The binder covers a surface of its target, an EAL domain-containing protein, where several strands meet neighbouring loops and helices. Nonpolar and aromatic side chains lie there alongside charged ones and accessible backbone. The binder is a 125-residue nanobody, numbered sequentially along its chain rather than by an antibody scheme.

Target sequence: MPTLPVCRACRDGQDFPTAITMAFQPIVDVATRRIYAGEALVRGVDGASAASILGAVDERNRYAFDQACRIKAIECAAAIALPALLSINFMPNAVYNPEHCLRATLEATEHYQWPLHSIIFEVSEQEHMADPAHLLGILRAYQARGLKTAIDDFGAGYAGLGLLADFQPDLLKLDIALVRGIHTDRSRQAIVRHVTGMCEELGIAVIAEGIEEADEYRTLRDLGIHLQQGYLFARPQLRALPPVHWPD

Starting binder: QVQLQESGGGLVQPGGSLRLSCAASGFTSSIHEIGWFRQAPGKEREFVAASYWFINNPNYADSVKGRFTISTDNAKNTVYLQMNSLNSGDTAVYYCAANTNPAYLLELSTGYIYWGQGTQVTVSS

Computed backbone of the complex, before any changes:
């Protein structure tokens, strides 16, 4: 094993006490009927919900939890031979040194023979509000290593356009508040149309999430968003990529 | 930033097979989707097949489904097109193409696309 400086969080932190696994929910490409990515969603090994697992996360075990999730997501993706990109949620407040804290991820990709450049790291827009310089530092470091980056929950907070002016992620996930009922909402249609156009100019792919109705899907497709996710297509499935329902 | 070079074209009889290769170089880690287009004389360039670069996940034009197979080997920085049951309609210059942004799809010909120089495939009796 190569020797790296010990991260303070690693040295002083506690192990995460609960055995975890991953469920996968597809992010689909509706234009070509392909599965673009599987989002890894933490669960207990016997199916305990993400909310239950996250309830056991605290300041002392946060680093161990974040690292365990990254490693388990890669392990599970390889075990199911996930035929898509792998999307992993991470906690910026668990990342003390981006280069050091990425080491376990790199080792897991080698061990499980998962392509490093097929990984997307997702983080909520709200994490930018907490510590903008820290988040941008992490995202820039990950992108420099060839990892894809995604900003999640865009439009749910106040960071918005300022974030995109300072950093262009590879992907941007529209918050459910912009998506729900969009087919009958002229204001949301106008906003999403222009966000999509802005993202196209900046080289950012837009994902619409939380889609539950065929008319939501059709409206978003007609606005130019071919990457979509929601229960309309598939619900998360424990240790598997569920079959996709194609509404057309 | 990404360079693509095709090989494997040639003359083949109807019903025959060919295998095209495309070697990628430069910043190949930035490639998202890679694939093939073709252009017959006097016609517009048309989509043939594509796959995600790091995960073999193919998309085919209707005219080639079941006859052509795309595959990637990103350890060798190479994409292949296995062409079977060739007919005269398959005669064209075949171009390797790649994009580096998941917002864009090769089939829709949107955004920035890197192109190879092309390789001639001729199906003739």
């Amino acid at each position: 094993m190569p020797t790296l400086p010990v991260c303070r969080a690693c040295r002083d932190g506690q192990d995460f006490p609960t055995a975890i696994t991953m469920a996968f929910q597809p992010i689909v490409d509706v234009a070509t009927r392909r599965i673009y990515a599987g989002e890894a969603l933490v669960r207990g090994v016997d199916g305990a919900s993400a909310a239950s697992i996250l309830g056991a996360v605290d300041e002392r075990n946060r680093y161990a939890f974040d690292q365990a999730c990254r490693i388990k997501a890669i392990e599970c993706a390889a075990a199911i031979a996930l035929p898509a990109l792998l999307s992993i949620n991470f906690m910026p407040n668990a990342v003390y040194n981006p280069e050091h804290c990425l080491r376990a991820t790199l080792e897991a990709t080698e061990h499980y023979q998962w392509p490093l450049h097929s990984i997307i790291f997702e983080v909520s827009e709200q994490e930018h509000m907490a510590d903008p310089a820290h988040l941008l530092g992490i995202l820039r470091a990950y992108q420099a290593r060839g990892l894809k980056t995604a900003i999640d929950d865009f439009g749910a907070g106040y960071a918005g356009l300022g974030l995109l002016a300072d950093f262009q992620p590879d992907l941007l996930k529209l918050d459910i508040a912009l998506v729900r009922g969009i087919h009958t909402d002229r204001s949301r249609q106008a906003i999403v149309r222009h966000v999509t156009g802005m993202c196209e100019e900046l080289g950012i792919a837009v994902i619409a999430e939380g889609i539950e109705e065929a008319d939501e899907y059709r409206t978003l497709r007609d606005l130019g968003i071919h990457l979509q996710q929601g229960y309309l297509f598939a619900r998360p499935q424990l240790r598997a990529l569920p079959p996709v329902h194609w509404p057309d | 930033q990404v360079q693509l070079q095709e090989s494997g074209g040639g003359l083949v009889q109807p019903g025959g097979s060919l295998r095209l290769s495309c070697a990628a170089s430069g910043f190949t880690s930035s490639i998202h989707e890679i694939g093939w287009f073709r252009q017959a004389p006097g016609k517009e360039r048309e989509f043939v097949a594509a796959s995600y670069w790091f995960i073999n996940n193919p998309n085919y034009a209707d005219s080639v489904k079941g006859r052509f197979t795309i595959s990637t080997d990103n350890a060798k920085n190479t994409v292949y097109l296995q062409m079977n049951s060739l007919n005269s309609g398959d005669t064209a210059v075949y171009y390797c193409a790649a994009n580096t942004n998941p917002a864009y799809l090769l089939e829709l010909s949107t955004g920035y696309i890197y192109w190879g120089q092309g390789t001639q495939v001729t199906v003739s009796s």

All structures and binding effects here are a prediction model's presumably reasonable guesses, and none has been measured.

At the start, the binder's CDR1 and CDR2 meet target R34 and Y36, CDR2 extends over target P83, A84 and W114 through S118, and CDR3 reaches target E200, G203, A205 and H226. Each variant carries swaps in the binder and is compared with the parent sequence, the best design up to that point.

## Variant 1: F54L+I55L+N101G

In CDR2, F54 rests against target P115 and H117, and I55 against target P83, A84, W114, P115 and S118. In CDR3, N101 hydrogen-bonds to the backbone of target G203. Outcome of F54L+I55L+N101G: the complex is predicted to be greatly destabilized. No reliable pose emerges. Losing an aromatic ring, reshaping its neighbour and removing a hydrogen bond could each contribute.

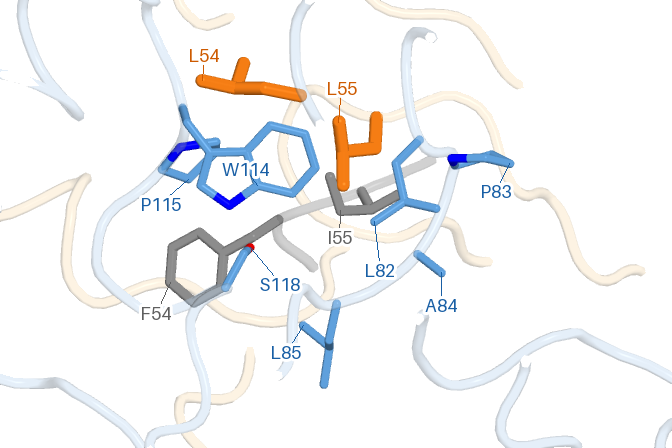
I55L and F54L near target P83, A84, W114 and P115, with old side chains in gray, new ones in orange and target residues in blue. Here and below, any dashes link polar atoms that lie close in one sampled model; only those that persist from model to model count as bonds in the text.

## Variant 2: E33D+I55V

E33 in CDR1 forms a salt bridge with target R34, while I55 lies in the patch around target A84 and W114. All told, this variant is expected to bind much more weakly. Its placement is uncertain. Both swaps remove a carbon while keeping the chemistry, so shorter reach is a possible cause.

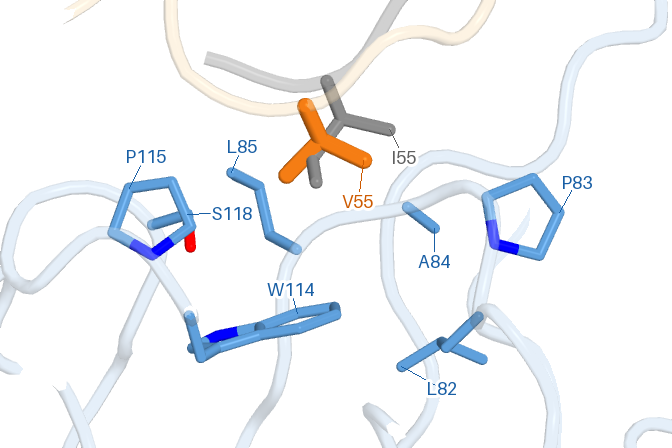
I55V beside target P83, A84, W114 and P115.

## Variant 3: L105S+S109G

Both positions are in CDR3. L105 sits against target D29 and H226, and S109 has no lasting contact. Predicted affinity rises sharply, and this variant becomes the parent sequence.

S105 only grazes target T32, G109 makes no stable contact, and binder N59 loses its packing against T32. Taking a greasy side chain away from a charged, polar spot may help, as may the backbone freedom of glycine, but the swaps are not separated here.

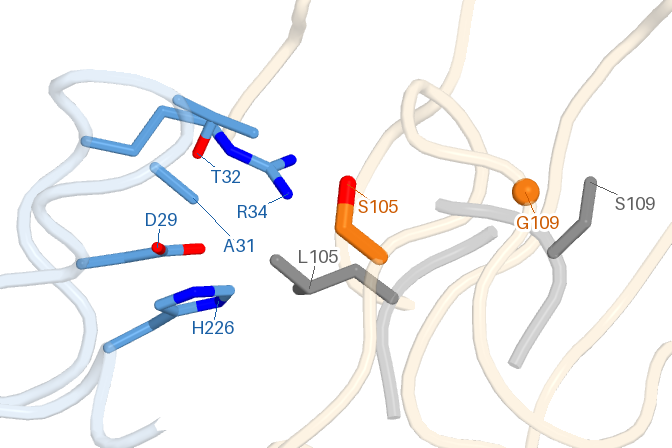
L105S and S109G, shown with target D29, T32 and H226.

## Variant 4: E33D+I55V+Y112K

In the new parent sequence, E33 pairs with target R34 and I55 touches target A84, W114 and P115. Y112 in CDR3 has no regular partner on the target. The modelled outcome is a complex of about the same stability, so the parent sequence stays.

D33 keeps the salt bridge, V55 retains only A84, and K112 stays clear of the target. The thinner packing is either tolerated or offset by another swap.

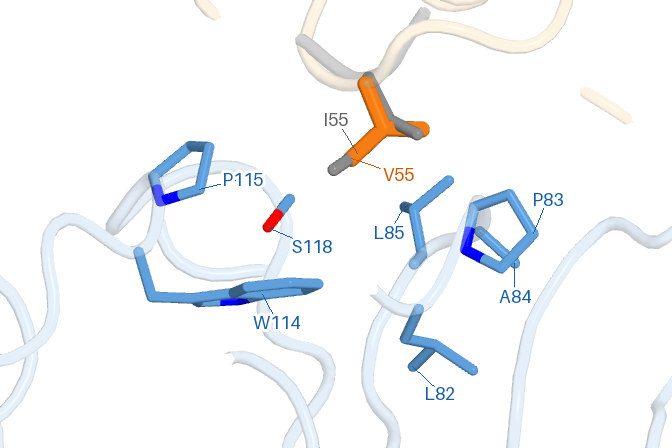
I55V with target A84, W114 and P115.

## Variant 5: E33D+I55V

These swaps again shorten the partner of target R34 and the side chain on target A84, W114 and P115, this time with Y112 in place. All told, the variant is predicted to bind far more weakly.

The salt bridge survives, V55 touches target P83 and A84, and binder S29 picks up target H117. Only position 112 differs from variant 4, so lysine there appears to offset this pair's cost. The contacts do not explain how.

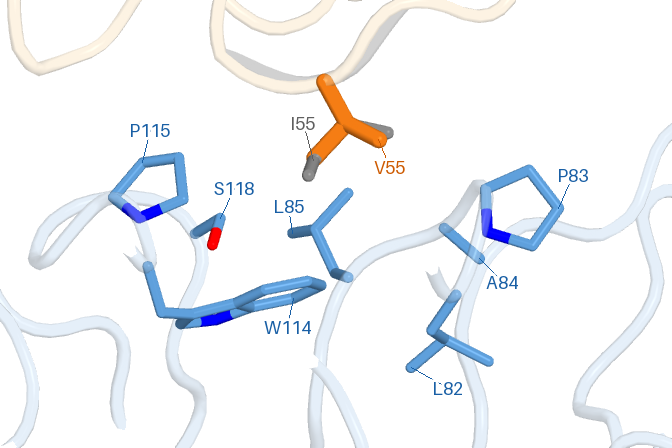
I55V next to target P83, A84, W114 and P115.

## Variant 6: E33T+Y104S+L108F

E33 supplies the charge opposite target R34. In CDR3, Y104 leans on target E200 and hydrogen-bonds to it, while L108 brushes target A31 and H226. Predicted affinity falls steeply, and the model cannot place the binder with confidence. Threonine cannot form a salt bridge and serine lacks tyrosine's reach, though added bulk at 108 could also matter.

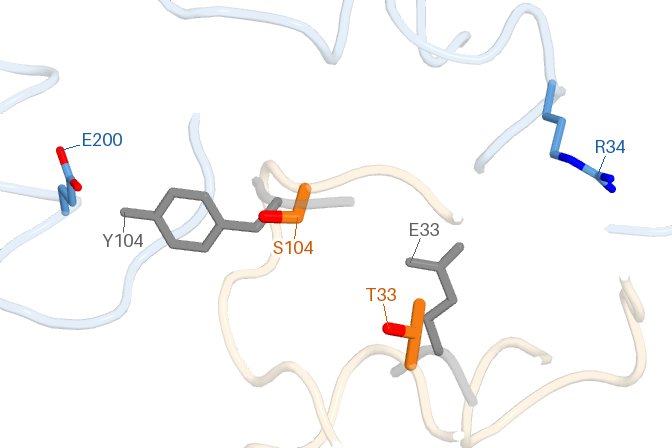
Y104S and E33T with target E200 and R34.

## Variant 7: H32Y+E33Y

In CDR1, H32 lies against target Y36, and E33 pairs with target R34. Outcome of H32Y+E33Y: a much less stable complex in the prediction, with no dependable pose. Adjacent tyrosines may crowd this area, and as in variant 6, R34 loses its acidic partner.

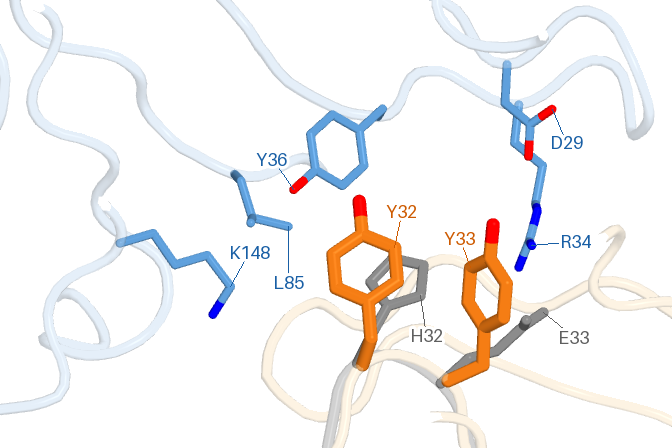
H32Y and E33Y overlaid on the parent sequence's pose, near target R34 and Y36.

## Variant 8: E33D+I55V+G109S

E33 meets target R34, and I55 meets target A84, W114 and P115. G109, which has no persistent contact, returns to serine. All told, computed binding is far weaker.

No trustworthy pose is found. Variant 5 differs only in having G109 and does keep a pose, hinting that glycine helps CDR3 settle, although both variants fall well short of the parent sequence.

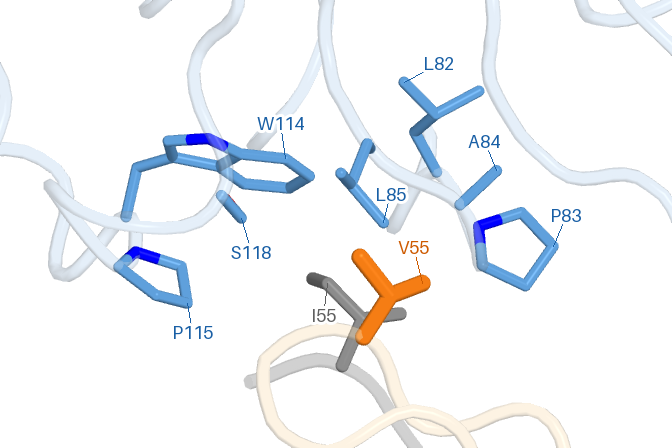
I55V laid onto the parent sequence's pose, near target A84, W114 and P115.

## Variant 9: Y52D+N57L+S105K

In CDR2, Y52 covers target R34, Y36 and L85. N57 hydrogen-bonds through its backbone to target R34 and also bonds to the backbone of target I35 and P83. S105 skims target T32. Predicted affinity drops heavily, and the pose is unresolved. Aspartate gives up a broad packing surface and leucine's side chain cannot hydrogen-bond, but neither can be singled out from the lysine.

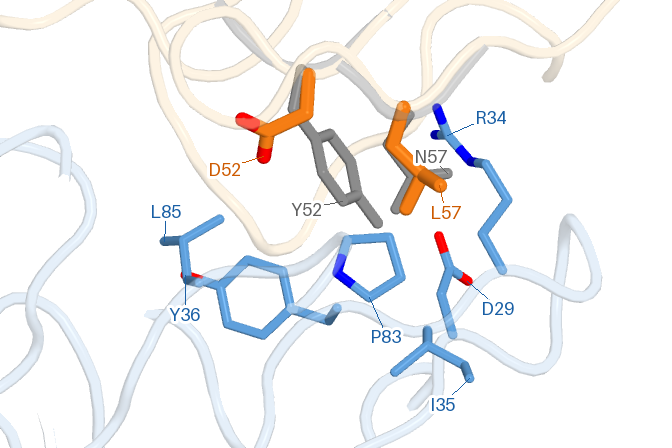
Y52D and N57L superimposed on the parent sequence's pose, with target R34, I35, Y36 and P83.

## Variant 10: I55V+Y112K

I55 touches target A84, W114 and P115, and Y112 has no consistent target contact. The predicted outcome is a more stable complex, and both swaps enter the parent sequence.

V55 now sits on target P83, A84 and L85. Binder P102 gains target L227, while binder F54 loses target S118. K112 still makes no lasting contact, so any benefit is presumably indirect, through charge or loop shape. Variant 4 differs only by E33D, which suggests that glutamate's extra reach helps in this background.

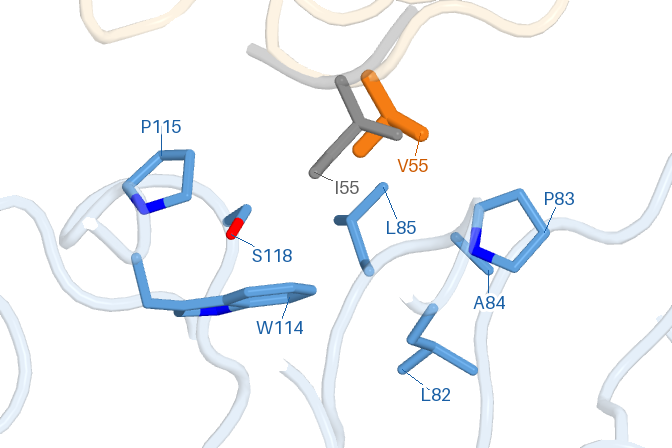
I55V among target P83, A84, L85 and W114.

## Variant 11: Y52E+F54Y+N101F

Y52 rests on target R34 and Y36, F54 rests on target H117, and N101 lightly touches target G203 and A205. All told, the variant is expected to bind much more weakly, and no convincing pose results. As in variant 9, an acid replaces the ring at 52, a plausible liability even beside an arginine. The other swaps may share the blame.

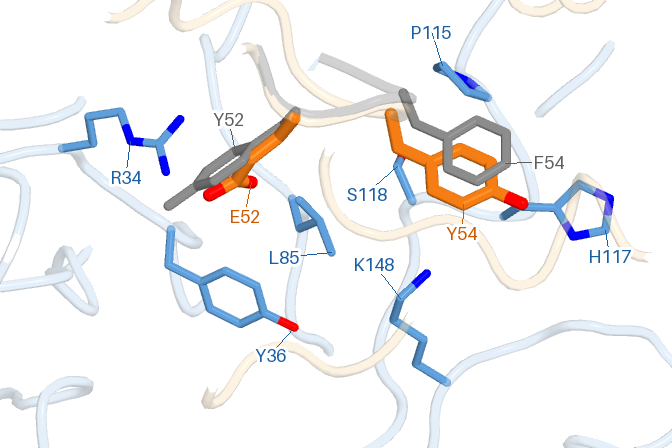
Y52E and F54Y set onto the parent sequence's pose, near target R34, Y36 and H117.

## Variant 12: N57W+S105Q

N57 lies against target R34, bonds to it through the binder's backbone, and hydrogen-bonds to the backbone of target I35. S105 just reaches target T32. Predicted affinity is far lower, with no settled pose. Tryptophan may be too bulky for a position so close to the target's backbone, though this variant alone cannot clear the glutamine.

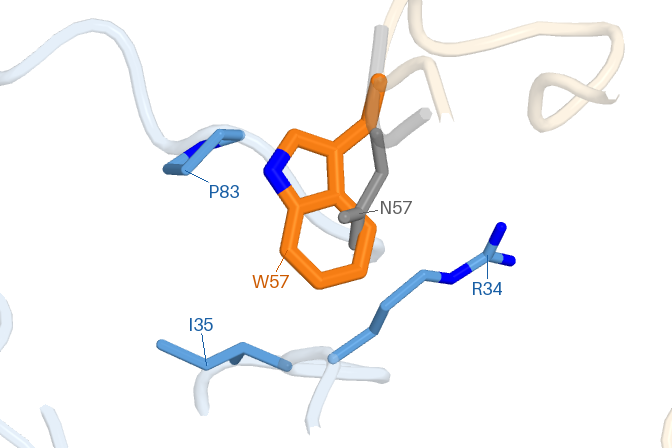
N57W beside target R34, I35 and P83.

## Variant 13: Y52F+N59D

Y52 contacts target R34 and Y36. N59, also in CDR2, packs against R34 and hydrogen-bonds to it. Outcome of Y52F+N59D: modelled stability is essentially unchanged, and neither swap is kept.

F52 holds the same partners and adds target L85, so the ring seems to matter more than its hydroxyl. D59 still touches R34 but loses the hydrogen bond and, despite its charge, forms no salt bridge.

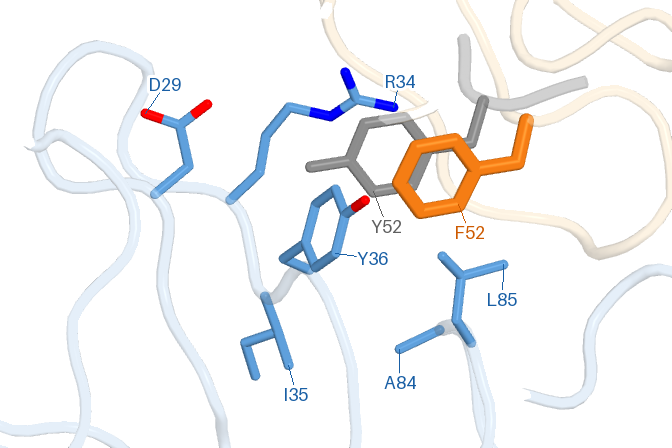
Y52F with target R34, Y36 and L85.

## Variant 14: H32N+E33D

H32 sits against target Y36, and E33 forms the salt bridge to target R34. All told, predicted binding is about the same, and the parent sequence stands.

N32 makes only glancing contact with Y36, while D33 preserves the bridge. Close packing at 32 appears dispensable, and the cost of aspartate at 33 seems to depend on the surrounding sequence.

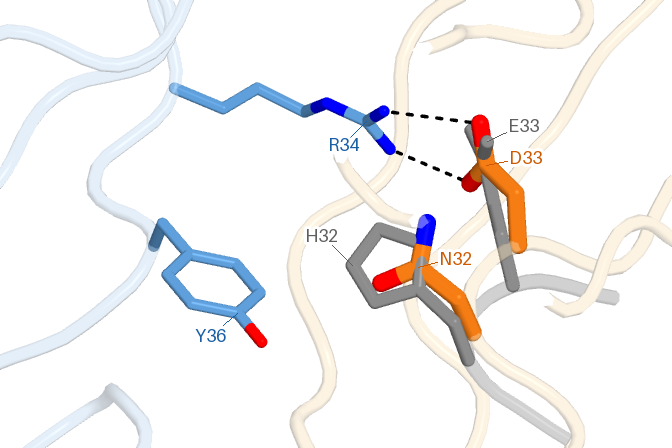
E33D and H32N facing target R34 and Y36.

## Variant 15: V55F+N57Q+N59L

V55 lies on target P83, A84 and L85. N57 hydrogen-bonds to target R34 and the I35 backbone, and N59 also bonds to R34. Predicted affinity goes up, making this the parent sequence.

F55 keeps valine's partners and extends to target W114, P115 and S118. Q57 bonds to the backbone of target I35 and P83. The hydrogen bonds from 57 and 59 to R34 disappear, but both residues pack against it, and L59 adds target T32. Elsewhere, binder S30 bonds to target K148, and binder F54 gains target L85 and P115. Fuller coverage of the nonpolar patch, with an amide retained at 57, is a likely explanation, though no swap is isolated.

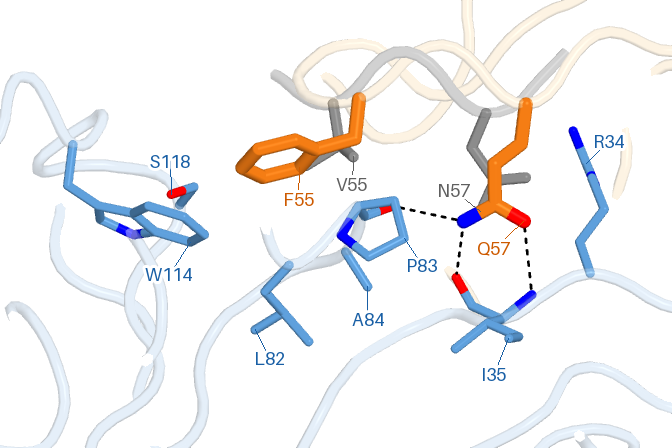
V55F and N57Q with target R34, I35, P83, A84 and W114.

## Variant 16: H32S+S105Q

H32 leans on target Y36, and S105 grazes target T32 and R34. The computed outcome is a complex about as stable as before, so the parent sequence is retained.

S32 has no lasting contact. Q105 hydrogen-bonds to target D29 and H226 and packs against them, along with target A31 and T32. The gain and loss may cancel, or both may be minor. The fit of Q105 here makes N57W the likelier problem in variant 12.

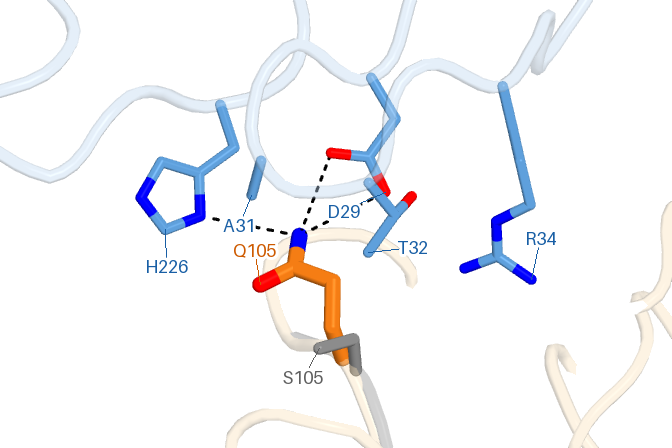
S105Q near target D29, A31, T32 and H226.

## What the predictions favor

The best design overall is variant 15, carrying I55F+N57Q+N59L+L105S+S109G+Y112K relative to the start. Its interface is confidently modelled, and it is predicted to bind far more strongly than the starting binder.

Final binder: QVQLQESGGGLVQPGGSLRLSCAASGFTSSIHEIGWFRQAPGKEREFVAASYWFFNQPLYADSVKGRFTISTDNAKNTVYLQMNSLNSGDTAVYYCAANTNPAYSLELGTGKIYWGQGTQVTVSS

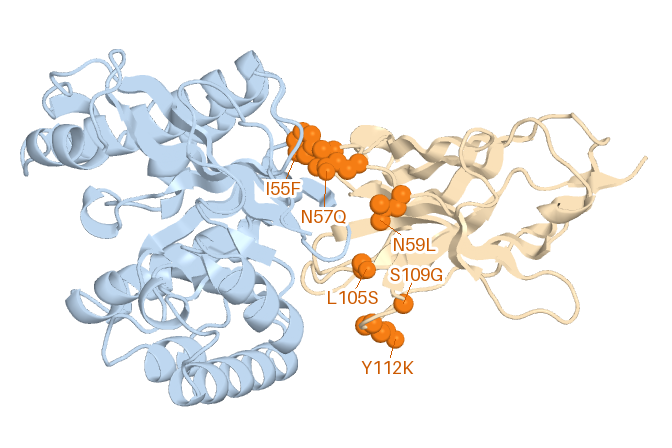
The whole final complex, with the target in pale blue, the binder in pale orange and side chains that differ from the start as orange spheres.

The predictions favor a CDR2 that covers the target's P83 to L85 and W114 to S118 patches, here with phenylalanines at binder 54 and 55. Around target R34 and Y36, they favor an acid at binder 33, preferably glutamate, an aromatic ring at 52, and an amide at 57 that can bond to the target's backbone. Leucine is accommodated at 59, and 32 tolerates smaller polar residues.

In CDR3, the favored design keeps binder P102 and A103 against target A205, and Y104 bonded to target E200. A neutral polar residue suits binder 105, while G109 and K112 appear to help without steady contact.

Avoid removing the charge at 33, putting an acid at 52, or placing a large hydrophobic side chain at 57. Each accompanies large predicted losses, though always alongside other swaps. Shortening 33 and 55 together is also disfavored unless K112 is present.